# Side-chain swaps in a minibinder against a Schlafen AlbA-2 domain-containing protein

The target is a Schlafen AlbA-2 domain-containing protein.

Target sequence: MNKDELQLIIEEGEGYRIEFKESMTNIDKELVAFANSSGGRIFLGITDDKETKDVKITNKLKSQVQDIANNCQPLIKIILEEYENILIINIREGEDKPYRCSSGFYLRVGPNSAYKFKI

Starting binder sequence: NNYLEFEAEFKFKDKKGKKVELVEEVSPENFDEVVEELRKEMPDKPPEEIDEVIDFMKLILGL

Predicted starting complex, target first:
């Protein structure tokens, strides 16, 4: 990730493969949705209004994200990147669908459609 | 992952931009009826989007 790439992503905004988050809230659901779909990226530290927030990226934060991904069933493989106080979470399309977290299965089909399946 | 039934929540925006929420209990027995209802309630969605949702529900049920 470089500065020009990040700026283009911020200007384009959220989409099918791009999610902006200010906090860890519901990150398990987003991980599952991307794994069940075509994969994507979560940018932790950006608001819905495309403003950056100063999120302190610590080893503890990275470990918490990794633990959440590992606790999904099946586990979700992620790659973490850090750029300018933004934690970028890369999720590839899962090979062993369906994936779930503790609250159920999630599917992302488009930027305005969310589907939840609770057992 | 062969579940006998599950609760499905469908949240989308209609043609006018209004948020719509459907909640259905889904099982192998009523699956065809749920699919028919989805197609009726989501006429503005591309058919391929609805087909992806249907295929995912089949995967959960093991159909």
């Amino acid at each position: 990730m470089n500065k020009d790439e990040l700026q283009l992503i911020i200007e384009e905004g959220e989409g099918y493969r791009i999610e902006f988050k200010e906090s860890m809230t519901n990150i398990d659901k987003e991980l599952v949705a991307f794994a069940n779909s075509s994969g994507g990226r979560i940018f932790l530290g950006i608001t819905d209004d495309k403003e950056t927030k100063d999120v302190k990226i610590t080893n503890k934060l990275k470990s918490q994200v990794q633990d959440i991904a590992n606790n999904c069933q099946p586990l979700i493989k992620i790659i973490l990147e850090e750029y300018e106080n933004i934690l970028i979470i890369n999720i590839r399309e899962g090979e062993d669908k369906p994936y779930r977290c503790s609250s159920g299965f999630y599917l992302r089909v488009g930027p305005n459609s969310a589907y939840k399946f609770k057992i | 992952n062969n579940y006998l039934e599950f609760e499905a929540e469908f949240k989308f925006k209609d043609k006018k931009g209004k948020k719509v929420e459907l909640v259905e209990e889904v099982s192998p027995e009523n699956f065809d009826e749920v699919v028919e209802e989805l197609r009726k309630e989501m006429p503005d969605k591309p058919p391929e989007e609805i087909d992806e949702v249907i295929d995912f529900m089949k995967l959960i049920l093991g159909l």

All structures and binding effects described here are predicted by computation, and none has been measured.

## The first strand and second helix

Introduced into the starting binder, Lys11Thr is predicted to be a neutral change for binding. Binder Lys11, in the first strand, forms a backbone hydrogen bond with target Ala114, and threonine keeps it. A bond between backbones needs no particular side chain, which probably explains the tolerance. The starting design remains the running best.

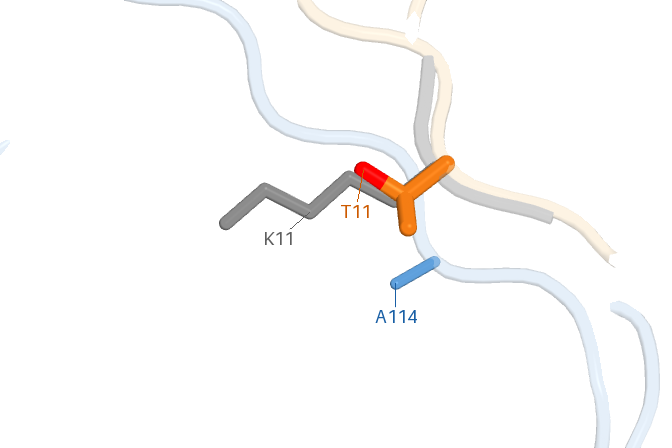
Binder Lys11Thr beside target Ala114, with the old side chain in gray, the new one in orange and the target in blue. Here and below, any dashes link polar atoms that lie close in one sampled model; the description keeps to bonds found in a majority of the models.

Adding Met57Ile to the binder should leave binding about the same. Methionine and isoleucine both rest against target Phe117 from the second helix, so one hydrophobic side chain appears to stand in for the other. The swap is not kept.

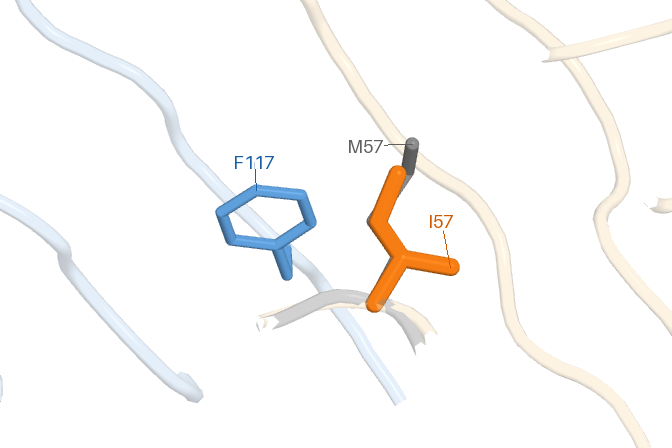
Binder Met57Ile beside target Phe117.

The Glu49Gln variant is expected to roughly keep the affinity of the running best. Binder Glu49, in the second helix, lies against target Val109 and hydrogen-bonds to Ser113 and Tyr115. Glutamine retains only the Val109 contact, while binder Phe10 newly reaches target Phe117. Either the hydrogen bonds contribute little or the new packing offsets their loss. Glu49 stays.

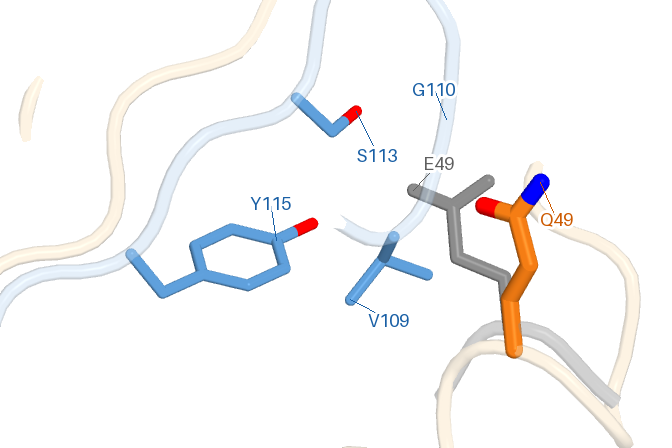
Binder Glu49Gln with target Val109, Gly110, Ser113 and Tyr115.

For Phe10Leu/Ile60Leu, the computed binding verdict is favorable. In the first strand, binder Phe10 touches target Tyr115, whereas leucine touches both Tyr115 and Phe117. In the second helix, Leu60 meets the same target residues as Ile60: Pro98, Phe105 and Phe117. Leucine may fit better between the target's rings, and it generally suits a helix better than isoleucine, but neither swap is tested alone. The pair becomes the running best.

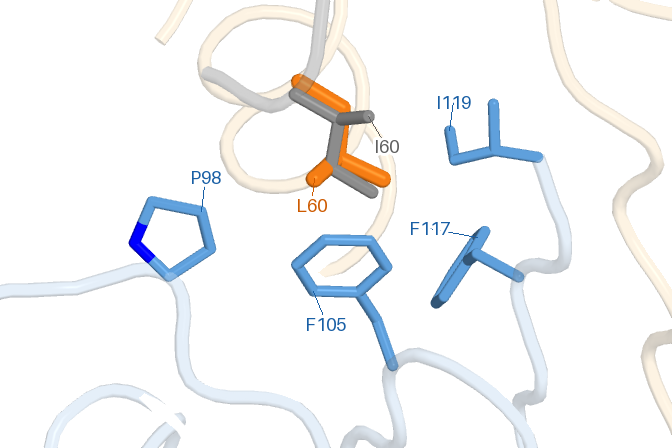
Binder Ile60Leu with target Pro98, Phe105, Phe117 and Ile119.

Checked in silico, Val53Ile looks like an upgrade. This binder helix position sits against target Tyr115 before and after the swap. Isoleucine is larger by one carbon and plausibly fills the space beside the ring more completely. Ile53 is carried forward.

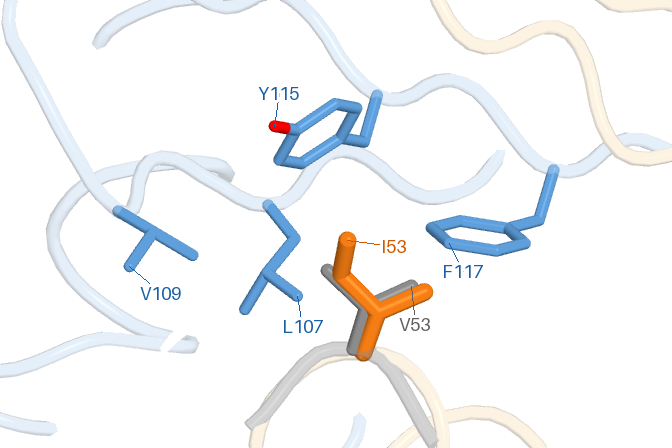
Binder Val53Ile with target Leu107, Val109, Tyr115 and Phe117.

## The loop before the second helix

Introduced into the running best, Met42Trp is a large predicted setback for binding. Methionine and tryptophan both reach target Tyr115 from this binder loop, so the contacts do not explain the drop. A rigid indole may be too bulky where a flexible chain fits. Met42 stays.

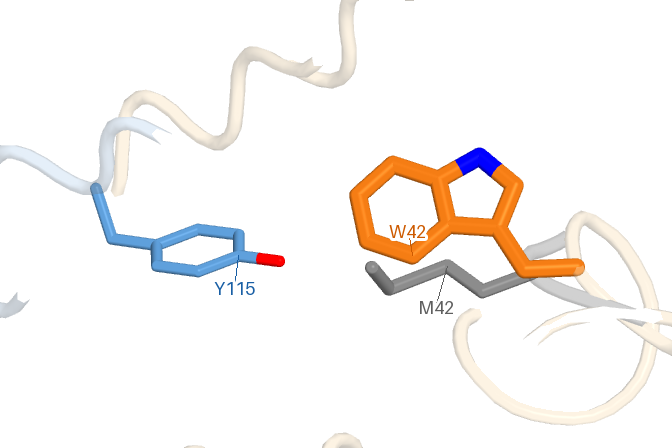
Binder Met42Trp beside target Tyr115.

Adding Lys45Tyr should make binding weaker. Binder Lys45 donates a hydrogen bond to target Ser113, whereas tyrosine only grazes Ser113 and Tyr115. Binder Met42 also loses its contact with Tyr115, suggesting that the new ring disturbs the loop and offers little in return. The swap is dropped.

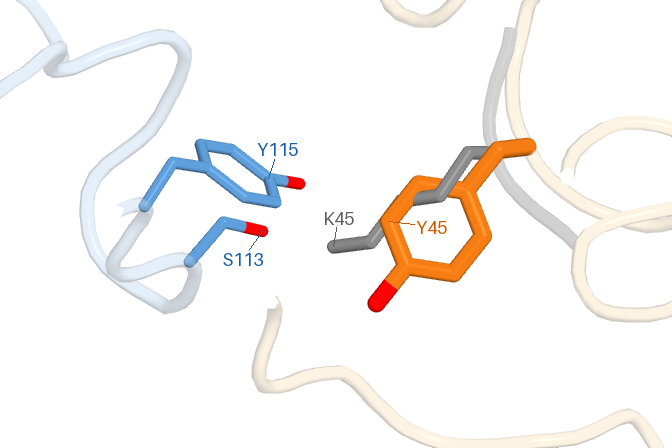
Binder Lys45Tyr with target Ser113 and Tyr115.

## The N-terminal segment and strand pairing

The Glu7Leu variant is predicted to lose much of its affinity for the target. Binder Glu7, in the first strand, engages target Lys118 through a backbone hydrogen bond, packing and a salt bridge. Leucine cannot form the salt bridge, and its backbone bond and packing move to target Lys116. Binder Leu10 also loses target Phe117. The acidic side chain may therefore help hold the paired strands in register, and it is retained.

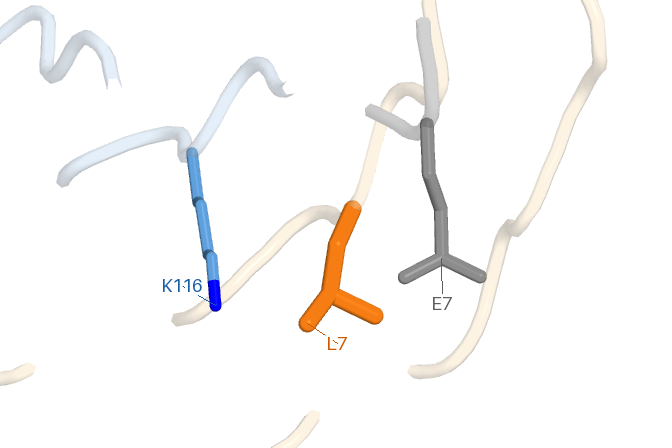
Binder Glu7Leu beside target Lys116, with the old binder laid onto the new pose.

For Asn1Tyr/Lys11Arg/Glu49His, the modelled binding verdict is unfavorable. Tyrosine at the binder's N-terminus touches target Pro98, as asparagine does. Arg11 loses the backbone bond to target Ala114 and only brushes Tyr115. His49 keeps the Val109 contact and the hydrogen bond to Tyr115, and now also leans on that ring, but neither it nor binder Lys45 bonds to target Ser113. Looser pairing along the target's strand is a plausible cause, though no single swap can be blamed. None is kept.

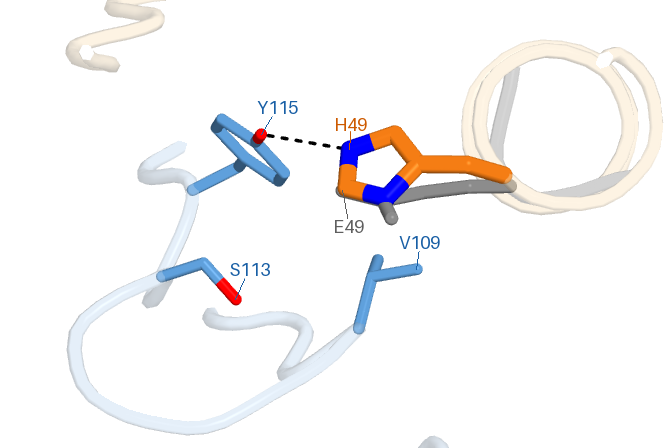
Binder Glu49His with target Val109, Ser113 and Tyr115.

In silico, Glu5Ser looks like an improvement in binding. The position lies in the binder loop leading into the first strand, and both side chains make only marginal contact with target Ile119. The contacts do not account for the gain, which could come from the loop's conformation or the removal of a charge. Ser5 joins the running best.

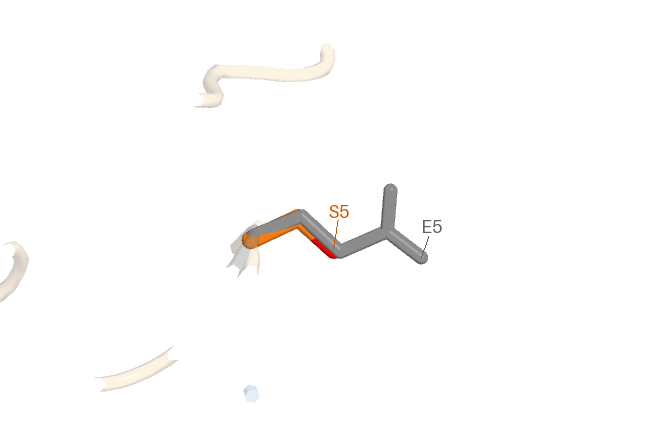
Binder Glu5Ser, with no target residue close enough to be drawn.

Introduced together, Lys13Pro/Glu36Ala/Glu52Lys are a major setback for predicted binding. Binder Lys13, in the first strand, lightly touches target Asn112, while proline has no steady contact. Binder position 36, in the first helix, stays clear of the target, and position 52, in the second, remains against target Val109. The pose shifts: binder Ser5 and Glu7 form new backbone bonds with target Lys118 and Lys116, respectively, and binder Phe6 reaches Tyr115. Meanwhile, binder Asn1 leaves target Pro98, and binder Tyr3 leaves Phe105 and Ile119. The strand appears to have slipped out of register, and all three swaps are discarded.

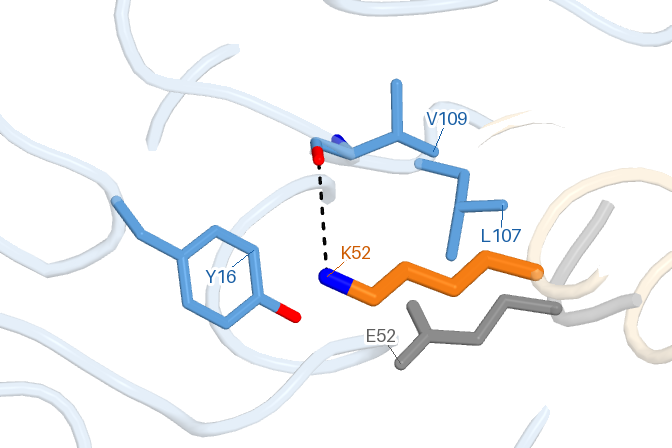
Binder Glu52Lys with target Tyr16, Leu107 and Val109.

Adding Lys13Pro alone should make binding much weaker. The light contact with target Asn112 disappears and the pose again shifts. Binder Leu4 meets target Phe117, Ser5 pairs with Lys118 and Phe6 meets Tyr115, while Asn1 and Tyr3 lose the same contacts as before. Proline lacks an amide hydrogen and restricts the backbone, which likely disrupts the strand pairing. This swap is enough to produce a loss like that of the previous candidate, and Lys13 stays.

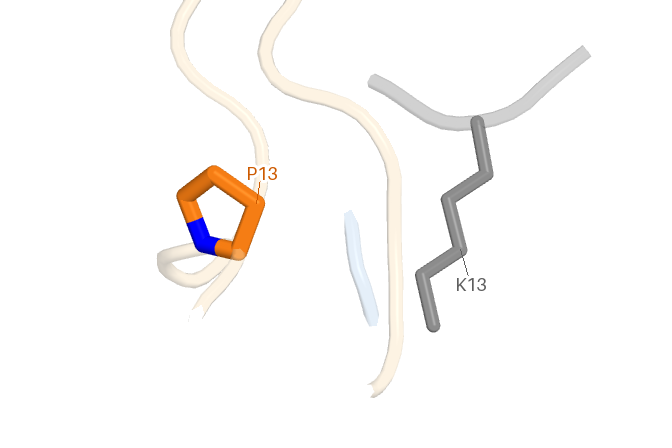
Binder Lys13Pro, with the old binder laid onto the new pose and no target residue close enough to be drawn.

## The helix face and outlying positions

The Glu21Thr/Glu52Lys variant is predicted to bind about as well as the running best. Binder position 21, in the second strand, has no steady target contact with either residue. Lys52 lies against target Val109 just as glutamate does. Tolerance of a charge reversal suggests that this contact relies on the carbon portion of the side chain. Neither swap is carried forward.

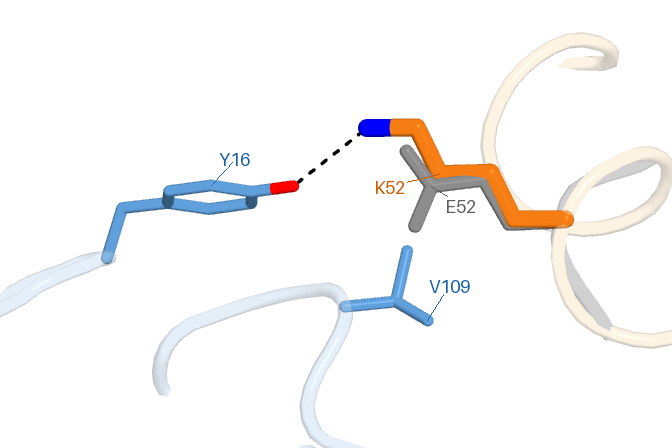
Binder Glu52Lys with target Tyr16 and Val109.

Looking at Asn1Phe/Lys13Thr/Glu52Lys, the predicted verdict on binding is unfavorable. Binder Phe1 still touches target Pro98, Thr13 still grazes Asn112 and Lys52 still meets Val109, so the contacts offer no explanation. Because Glu52Lys is tolerated in the previous candidate, suspicion falls on the other two swaps, which are not separated. The running best is unchanged.

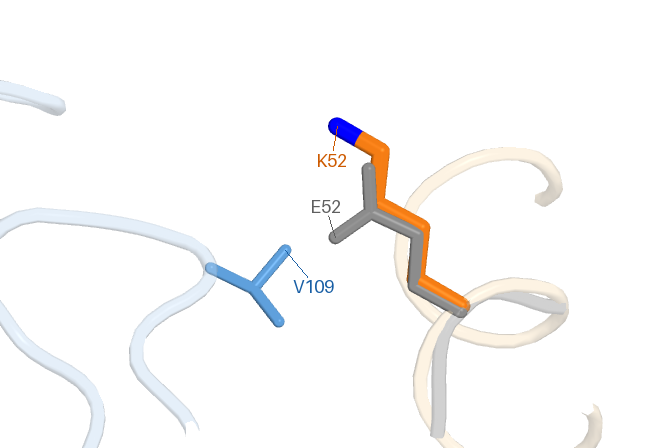
Binder Glu52Lys beside target Val109.

Checked in silico, Ile53Phe looks like a severe downgrade. Binder Ile53 contacts target Tyr115, and phenylalanine extends to Leu107 and Phe117 as well. However, binder Leu10 loses Phe117 and binder Met42 loses Tyr115. The ring seems to crowd out its neighbors, implying that the site has room for the step from valine to isoleucine but not for this aromatic group. Ile53 stays.

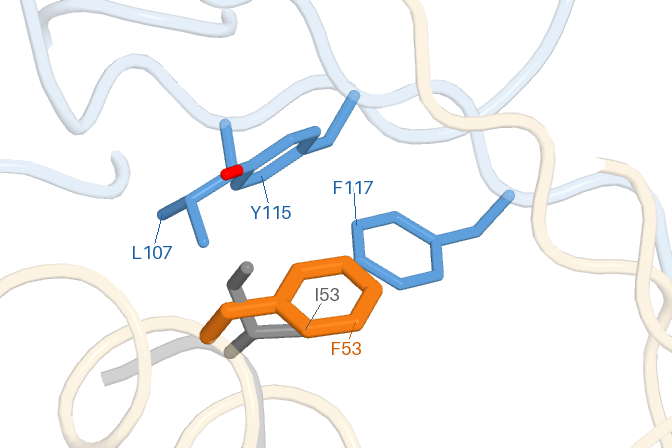
Binder Ile53Phe with target Leu107, Tyr115 and Phe117.

Introduced into the running best, Leu4Pro/Glu37Arg/Glu52Ile is a predicted improvement for binding. Binder position 4, in the N-terminal loop, and position 37, in the first helix, make no steady target contact before or after. Ile52 places a fully hydrophobic side chain against target Val109. Binder Glu49 gives up its hydrogen bond to target Tyr115 and now bonds to and rests against Tyr16. Better packing on Val109 is plausible, as is a stiffer loop from proline, but the gain cannot be assigned to one swap. All three are carried forward.

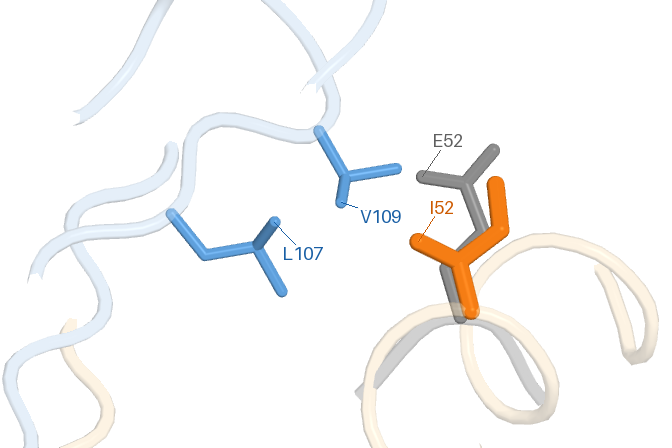
Binder Glu52Ile with target Leu107 and Val109.

## The surface around target Phe117 and Pro98

Adding Ser5Thr/Met57Leu should weaken binding sharply. The swapped binder residues keep their partners, with Thr5 skimming target Ile119 and Leu57 lying against Phe117. The losses appear along the binder's first strand: Leu10 leaves target Phe117, Phe12 leaves Ser113, and Lys13 loses the backbone bond to Asn112 that it makes in the running best. Binder Lys45 gains a hydrogen bond to Ser113, which evidently does not compensate. Small changes in shape may be displacing the strand, though either swap could be responsible. Both are dropped.

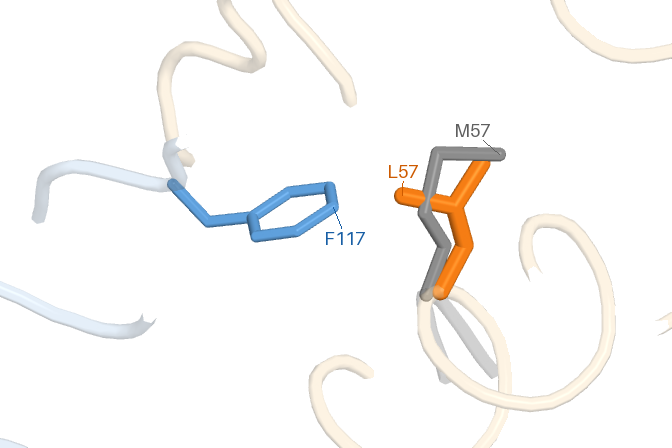
Binder Met57Leu beside target Phe117.

The Leu59Tyr variant is expected to lose affinity for the target. Binder Leu59, near the end of the second helix, nestles against target Lys97 and Pro98, whereas tyrosine holds no steady contact. The longer, flatter side chain probably cannot settle on this loop surface. Leu59 stays.

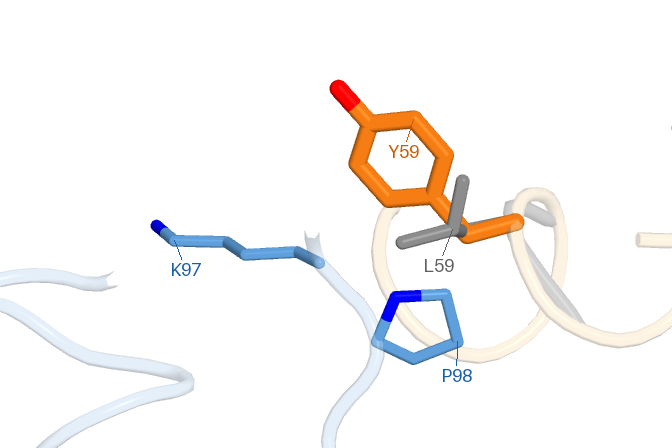
Binder Leu59Tyr with target Lys97 and Pro98.

For Tyr3Phe/Phe12Leu, the computed binding verdict is strongly unfavorable. In the binder's N-terminal loop, Phe3 keeps tyrosine's contacts with target Phe105 and Ile119. In the first strand, Phe12 covers target Ser113 and Tyr115, but leucine holds neither. Binder Lys11 and Lys13 lose their backbone bonds to target Ala114 and Asn112, and Leu10 loses Phe117, although Lys45 gains a hydrogen bond to Ser113. The pattern suggests that the Phe12 ring anchors this end of the strand, but the swaps are not tested separately. Neither is kept.

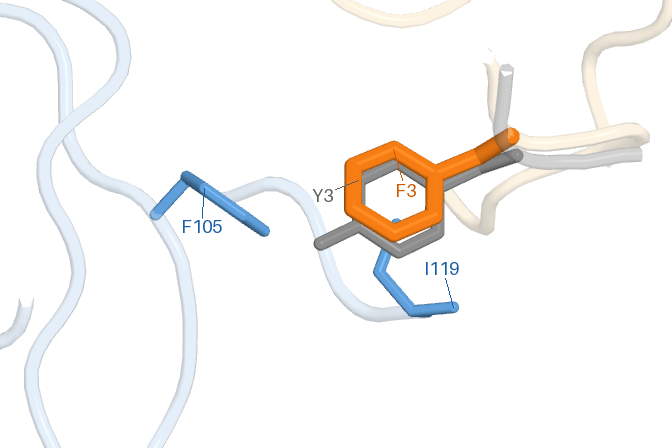
Binder Tyr3Phe with target Phe105 and Ile119.

## What the target wants from a binder

The best design overall carries Leu4Pro/Glu5Ser/Phe10Leu/Glu37Arg/Glu52Ile/Val53Ile/Ile60Leu. It is predicted to bind far better than the starting design, and its interface is modelled with confidence.

Final binder sequence: NNYPSFEAELKFKDKKGKKVELVEEVSPENFDEVVERLRKEMPDKPPEEIDIIIDFMKLLLGL

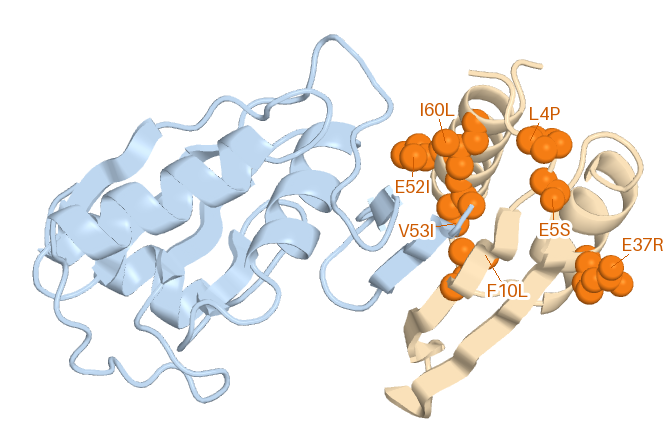
The final complex, with the target in pale blue, the binder in pale orange and side chains that differ from the start as orange spheres.

The predictions favor a binder strand that pairs in register with the target's exposed strand. Binder Glu7, Glu9, Lys11 and Lys13 form backbone bonds with target Lys118, Lys116, Ala114 and Asn112, respectively. Position 7 appears to need an acidic side chain, while position 11 accepts threonine as well as lysine.

They also favor closely fitted hydrophobic cover over target Tyr115 and Phe117. Binder Phe6, Ala8, Leu10 and Phe12 supply it from the strand, Met42 from the loop, and Ile53, Phe56, Met57 and Leu60 from the helix. Medium-sized, nonaromatic side chains do well at positions 10, 42, 53 and 60, while the ring at position 12 seems worth keeping. Phe56, which is never varied, also spans target Asn36, Pro98, Phe105 and Leu107.

At the margins, the favored design places binder Tyr3 against target Phe105 and Ile119, Leu59 against Lys97 and Pro98, Ile52 against Val109, and Glu49 against Tyr16 and Val109. Serine is preferred to glutamate at binder position 5, for reasons the contacts do not reveal.

The predictions argue against proline at binder position 13, leucine in place of Glu7, and the aromatic swaps tried at positions 42, 45, 53 and 59. Even conservative swaps call for caution when they loosen the strand, and reaching more target residues is not expected to help when a side chain displaces its neighbors.